The binder covered a mostly helical face of its target, a VapC toxin family PIN domain ribonuclease from Streptomycetaceae. This surface combined leucines, alanines and a phenylalanine with a histidine, several arginines and a few other polar residues.

Target sequence: MLADGADRFLIDASAAARVHRAAALEKWAPVLRQGRVGMCEATRVQLLRSARSADEYDRLADGFASLYGRYGVTEEAWTRARALQRNLVRAGCHRSAGVAGLLVAVTALDHRLTLLHYDRGFETIAQHTELKTRWLAEPGSLG

Starting minibinder, 73 residues: MSEDQKDTFFKLAPEFLFYMDIVKFFDKGELSEEESEEAKEYIKEYYKEILKENGISDSYVDLLEFFFIVSNR

Computed backbone of the complex, before any changes:
Amino acid sequence: MLADGADRFLIDASAAARVHRAAALEKWAPVLRQGRVGMCEATRVQLLRSARSADEYDRLADGFASLYGRYGVTEEAWTRARALQRNLVRAGCHRSAGVAGLLVAVTALDHRLTLLHYDRGFETIAQHTELKTRWLAEPGSLG
Amino acid sequence: MSEDQKDTFFKLAPEFLFYMDIVKFFDKGELSEEESEEAKEYIKEYYKEILKENGISDSYVDLLEFFFIVSNR
């Protein structure tokens, strides 16, 4: 299913790691080319911690900056992430979201972005919020 | 990247990942560890040369390898 022509997306780490595979890229390359996909700074940090050297870190960071729009994390995002976490605790499902996941979710909410992901935890978050989500591909189809 | 460079990258990225998957598949029984590493290095160098010929940083192959590793954990 093609993305809506007006929607803008925020990609998380699970989707970013898989979007260049043929099945996913066939669907999402037009959206990426149109500059309609951004990445939260929390997601960049999450991905970059696996860099094997400072030089690799810088090159990966440049690649992310070239491929995705940039969304920062505000003080208000931290407050909203904590409120979201508390609501998930009340619902008994707070372990579905780590720090980066909470920040990405509230960032998508704050900017009215659709969260592009490949992680069931974001569907759990969406059950308790107004978060719009989109699976990168059918769950399980990309491993 | 320019629009032409993005077109090139998006065309080559799934090809690179496909060949890395092939090496991973055969690593389980047909290739020695040394042969597997040799094949991966060949694939990486092949695509790095193509990216360089198109004015695209060869570090984008390192990016794709990074995602290949992360997504296969």

All structures and effects on binding described here were predicted by computation, and none was measured.

The starting design engaged the target through helices 1 and 3. Each mutant was built on the best design so far and compared with it, and every swap refers to a binder residue.

The first mutant paired E3Y in helix 1 with F66Y in helix 3. E3 had grazed target R33, while F66 had rested on target L47, S50 and L60. Predicted affinity was essentially unchanged, and the starting design was retained. The binder adopted another pose, with neither tyrosine in steady contact, so the result said little about how a hydroxyl would fit the original site.

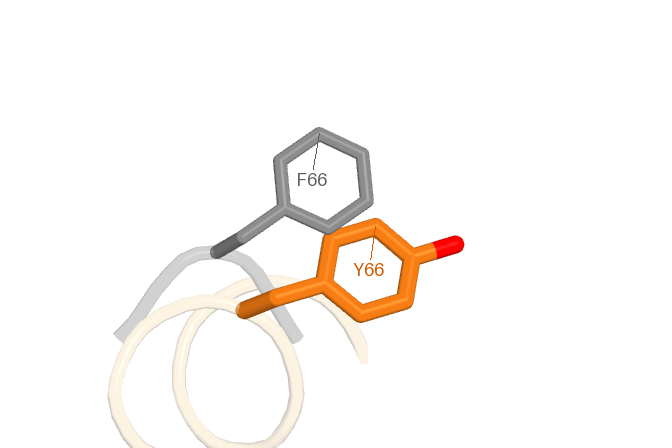
F66Y is shown with the old binder laid onto the new pose, old side chain gray and new orange; target residues, blue in close-ups, are too distant to appear. Dashes in these pictures mark polar contacts in a single prediction; the description keeps to bonds found in a majority of the models.

Next came D7E, F10L and A13I, all in helix 1. D7 had formed a salt bridge with target R33, F10 had contacted target H20, L25, L32 and R33, and A13 had touched target H20. Predicted affinity rose sharply, and all three swaps were carried forward. E7 lay against target R33, L10 met target A29 and L32, and I13 brushed target H20 and L25. Binder F9 and P14 lost contacts, while M1 reached target S66 and L67. Redistributing bulk may have seated the helix better, though no single swap could be credited.

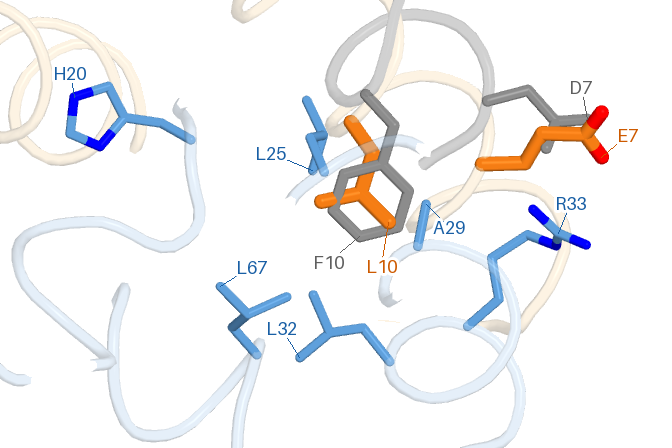
F10L and D7E are shown with target H20, L25, A29, L32, R33 and L67.

In helix 3, I69R and V70M replaced an isoleucine that skimmed target R52 and a valine that touched target A17. This mutant came out ahead in the prediction and became the best design so far. R69 hydrogen-bonded to the backbone and side chain of target S50 and formed a salt bridge with target E56. M70 stayed on target A17, and binder E3 gained a salt bridge to target R33. The new polar contacts plausibly outweighed repulsion between R69 and neighboring target R52.

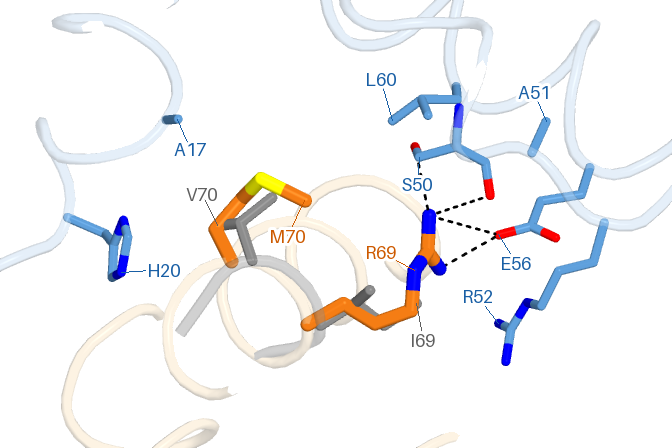
I69R and V70M are shown with target A17, S50, R52 and E56.

K6Q, E65L and F67W were tried together. K6 had leaned on target R33, E65 had paired with target R52, and F67 had contacted target V19 and H20. Predicted affinity was much lower. W67 kept those neighbors and hydrogen-bonded to the backbone of target A16, but Q6 made only glancing contacts, and L65 and binder M1 lost theirs. Removing the salt bridge or accommodating the larger ring may have been costly.

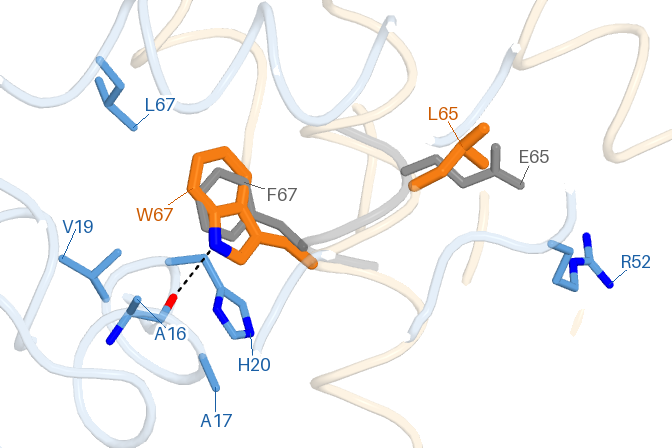
F67W and E65L are shown with target A16, V19, H20, R52 and L67.

K6E and S59T altered residues lying against target R33 and R59, respectively. The pair was predicted to be severely damaging. Both replacements kept their partners, although binder M1 no longer nestled against target S66 and L67. These modest changes did not readily explain so large a drop.

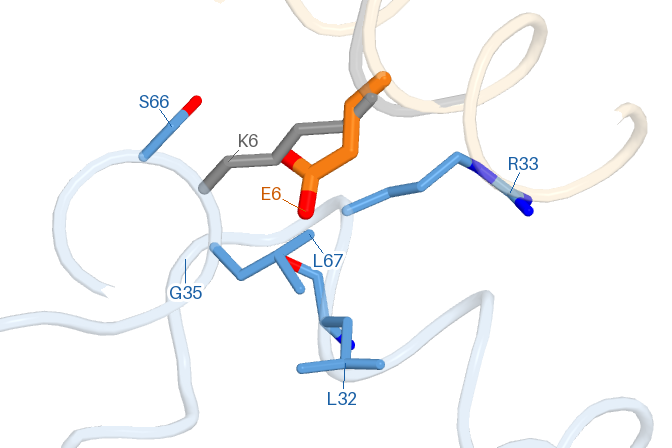
K6E is shown with target L32, R33, G35, S66 and L67.

F66M and F67D replaced adjacent rings, the first contacting target L47, L60 and F64, the second target V19 and H20. Predicted affinity fell. The pose changed, and neither new residue held a steady contact. A carboxylate is costly to bury, and flexible methionine may have substituted poorly for a flat ring.

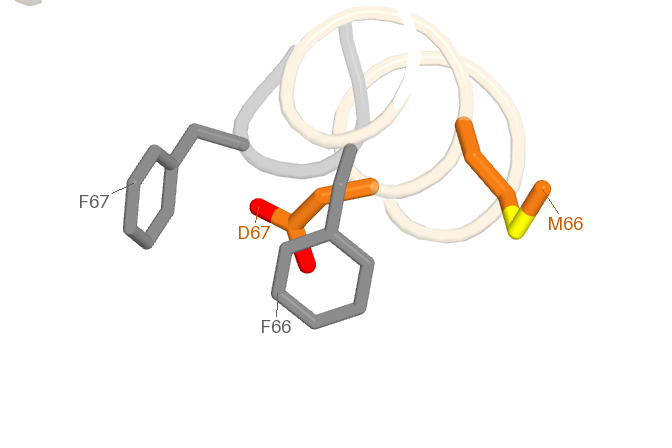
F66M and F67D are shown with the old binder laid onto the new pose and no target residue near enough to draw.

The next mutant carried D62H and L63W. Binder D62 had touched target R59, and L63 had sat among target L60, G63, F64 and L67. It came out far behind in the prediction. Both new residues kept those neighbors, but the salt bridge from binder E3 disappeared, as did a contact each from M1 and Y60. Bulky tryptophan may have nudged the rest of the interface out of place.

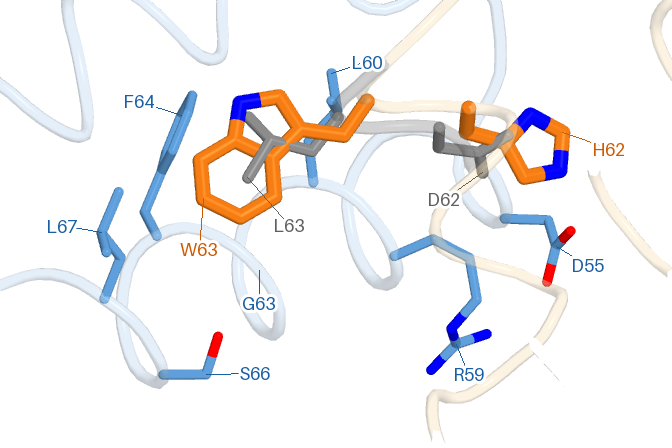
L63W and D62H are shown with target R59, L60, G63, F64 and L67.

E3R and L63H changed the glutamate paired with target R33 and the same leucine over target G63. Predicted affinity dropped steeply. R3 touched target R33 without a salt bridge, H63 lost target L60, and binder M1 lost its hydrogen bond to target S66. Either the charge reversal or a polar ring in nonpolar surroundings could have been responsible.

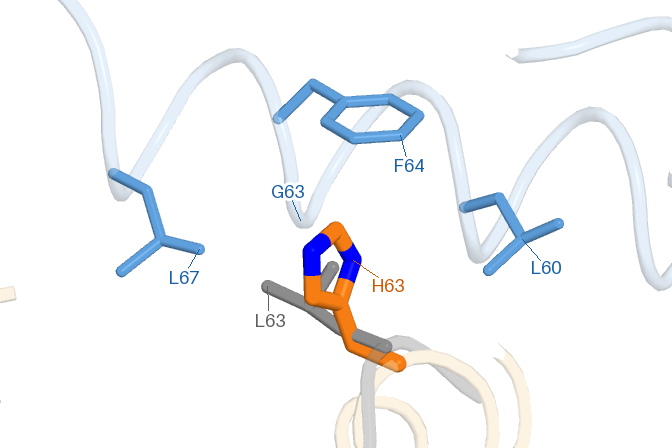
L63H is shown with target L60, G63, F64 and L67.

I13D was combined with L63A. I13 had rested on target H20 and L25, and L63 on the patch around target F64. The prediction placed this mutant far behind. The binder shifted pose, leaving both positions without steady contacts, probably because nonpolar bulk had been removed from both binding helices at once.

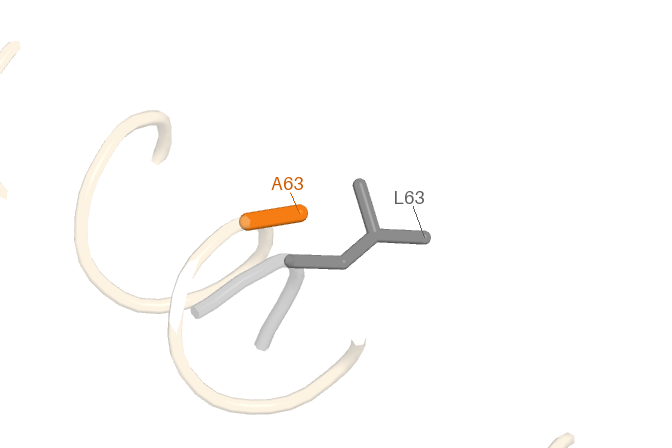
L63A is shown with the old binder overlaid on the new pose and no target residue within drawing range.

E3D and L10M replaced the salt-bridge partner of target R33 and the leucine on target A29 and L32. Predicted affinity was lower. M10 additionally reached target L25 and R33, but D3 formed no salt bridge and binder M1 lost target L67. The shorter acid may have lacked the reach of glutamate, and the wider contacts of methionine apparently did not compensate.

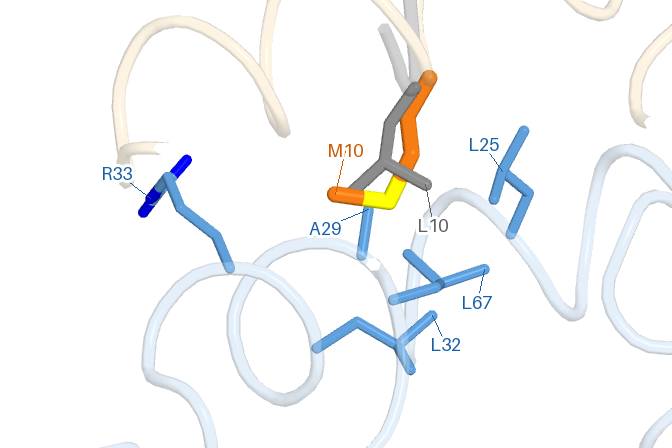
L10M is shown with target L25, A29, L32, R33 and L67.

M1L and R69Y followed. M1, at the binder's N terminus, had contacted target S66 and L67, while R69 had engaged target S50, R52 and E56. These swaps were predicted to be highly damaging. L1 only grazed target S66, and Y69 hydrogen-bonded to target R52 but lost S50 and E56. Loosening both sites probably outweighed the relief from neighboring positive charges.

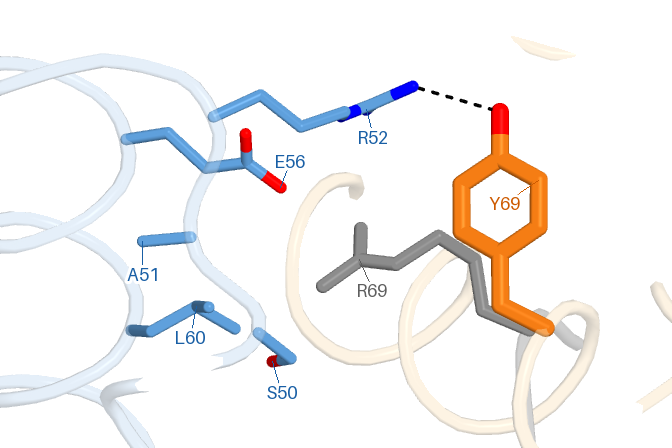
R69Y is shown with target S50, A51, R52, E56 and L60.

Another mutant combined I13W, F66I and F67Q. I13 had contacted target H20 and L25, F66 target L47, L60 and F64, and F67 target V19 and H20. Predicted affinity fell markedly. No pose could be assigned with confidence, so contacts offered no explanation, although the loss of both phenylalanines was a plausible contributor.

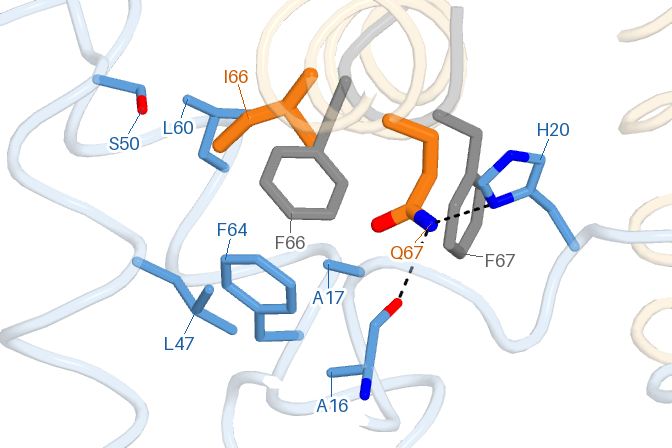
F66I and F67Q are shown with target A16, A17, H20, L47, L60 and F64.

L10M, F67Q and R69D changed the residues facing target A29 and L32, V19 and H20, and S50, R52 and E56, respectively. The mutant came out behind in the prediction. It took a different pose in which none of the three made steady contact. In the original pose, D69 would presumably have repelled target E56, and Q67 would have offered less nonpolar surface.

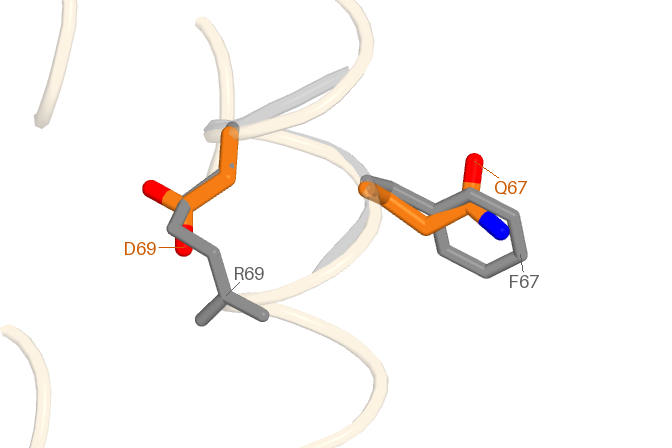
R69D and F67Q are shown with the old binder superposed on the new pose and no target residue close enough to appear.

L63V and F66L altered the pair that together covered target L47, L60, G63, F64 and L67. Predicted affinity declined. V63 retained only target G63, L66 no longer reached target L47, and binder R69 lost a hydrogen bond to target S50. Both replacements were nonpolar, suggesting that size and shape also mattered here.

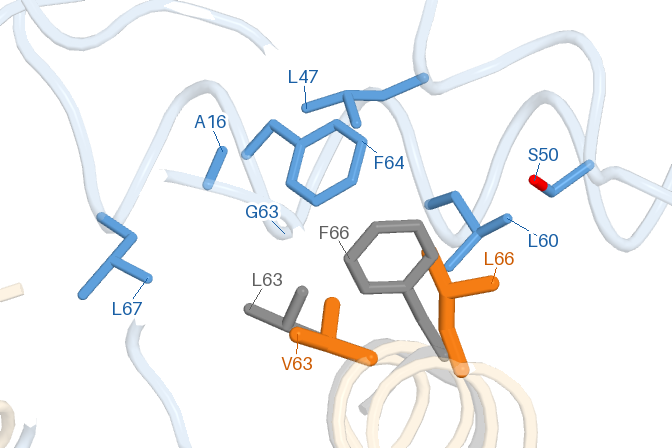
F66L and L63V are shown with target L47, S50, L60, G63, F64 and L67.

L10F and M70V restored two starting residues, where L10 had touched target A29 and L32 and M70 had touched target A17. The reversion was predicted to be damaging. V70 kept its partner and F10 spread onto target L25, R33 and L67, but binder E3 lost its salt bridge and Y60 its hydrogen bond to target S66. The larger ring may have gained local contacts at the expense of the overall fit.

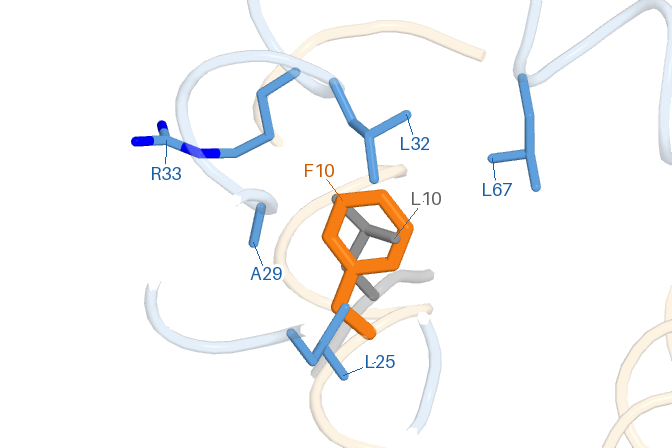
L10F is shown with target L25, A29, L32, R33 and L67.

S59N and D62A replaced two helix 3 residues that had both rested against target R59. Predicted affinity was higher, making this the best design so far. N59 hydrogen-bonded to target R59 and target D62, while A62 contacted target R59 and L60. An amide can both donate and accept hydrogen bonds, which probably suited that oppositely charged pair, and alanine may have fitted the edge of the nonpolar patch.

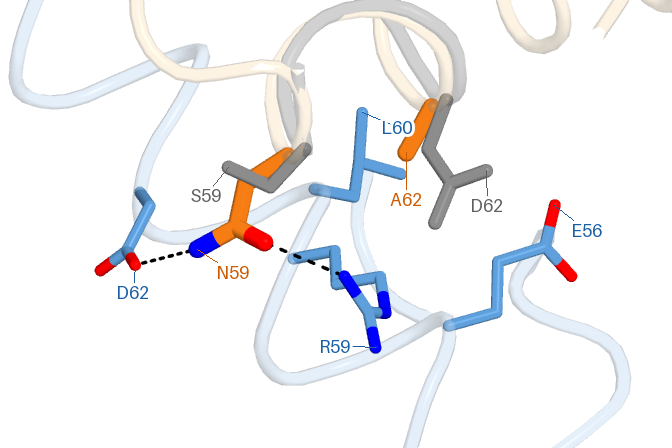
D62A and S59N are shown with target E56, R59, L60 and D62.

On that background, I13Y and M70R replaced the isoleucine on target H20 and L25 and the methionine on target A17. A large fall in predicted affinity followed. The binder moved to another pose, with neither new residue steadily engaged. A bulky ring at position 13 or a charge at position 70 may have been incompatible with the earlier fit.

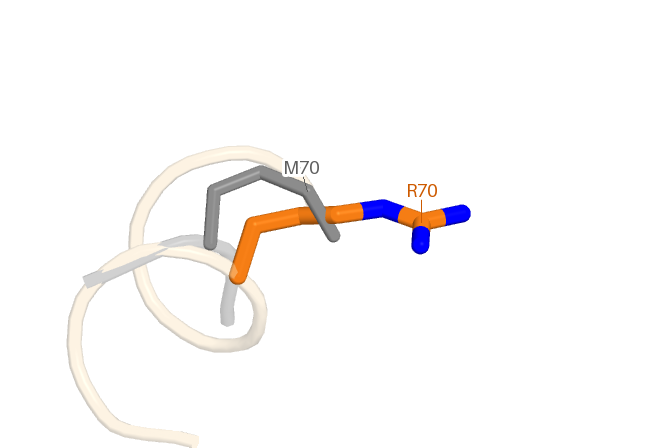
M70R is shown with the old binder laid onto the new pose and no target residue in drawing range.

E3R was then paired with R73K. E3 now touched target R33 without a salt bridge, and C-terminal R73 lay near the like charge of target R18. The swaps were predicted to be tolerated, with no clear gain, and were not kept. R3 still touched target R33, while K73 had no steady contact. This suggested that L63H had been the main liability in the earlier E3R mutant, although the backgrounds differed.

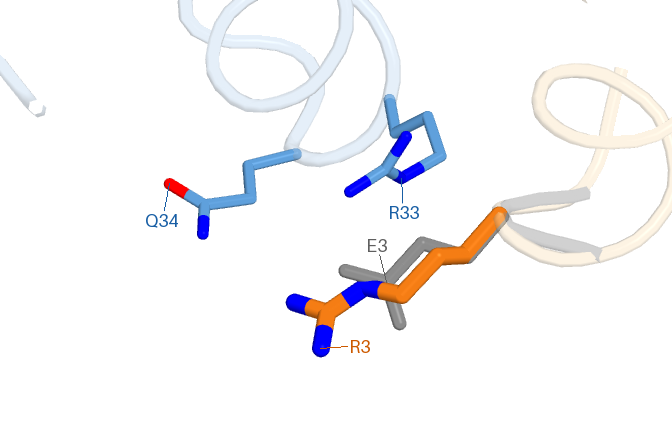
E3R is shown with target R33 and Q34.

The best design overall carried D7E, F10L, A13I, S59N, D62A, I69R and V70M. Its predicted affinity was far higher than that of the start, and its interface was modelled with confidence.

Final sequence: MSEDQKETFLKLIPEFLFYMDIVKFFDKGELSEEESEEAKEYIKEYYKEILKENGISDNYVALLEFFFRMSNR

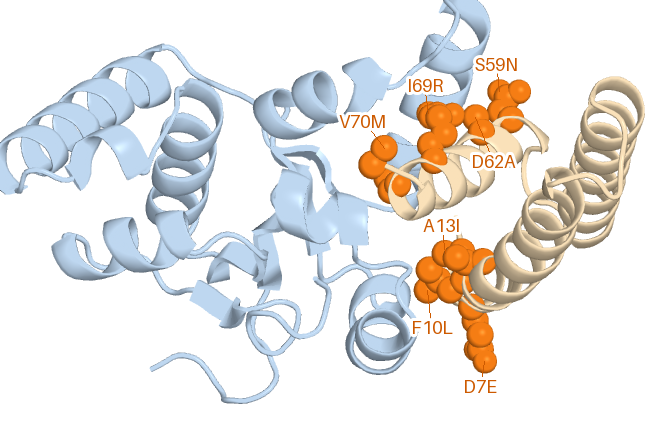
The final complex is shown with the target pale blue, the binder pale orange and side chains that differ from the start as orange spheres.

The predictions favored a nonpolar center on helix 3, with L63 over target L60, G63, F64 and L67, F66 reaching target L47, F67 on target V19 and H20, and M70 on target A17. On helix 1 they favored medium-sized aliphatic residues, L10 against target A29 and L32 and I13 against target H20 and L25, with K6 and E7 beside target R33. At the rim, the preferred design placed R69 at target S50 and E56, E65 at target R52, N59 and a small A62 at target R59, and M1 and Y60 at target S66. Because swaps came in groups, these individual preferences remained inferences. The predictions argued against enlarging or shrinking L63, putting polar or charged residues in the nonpolar center, and adding local contacts at the cost of those at the rim.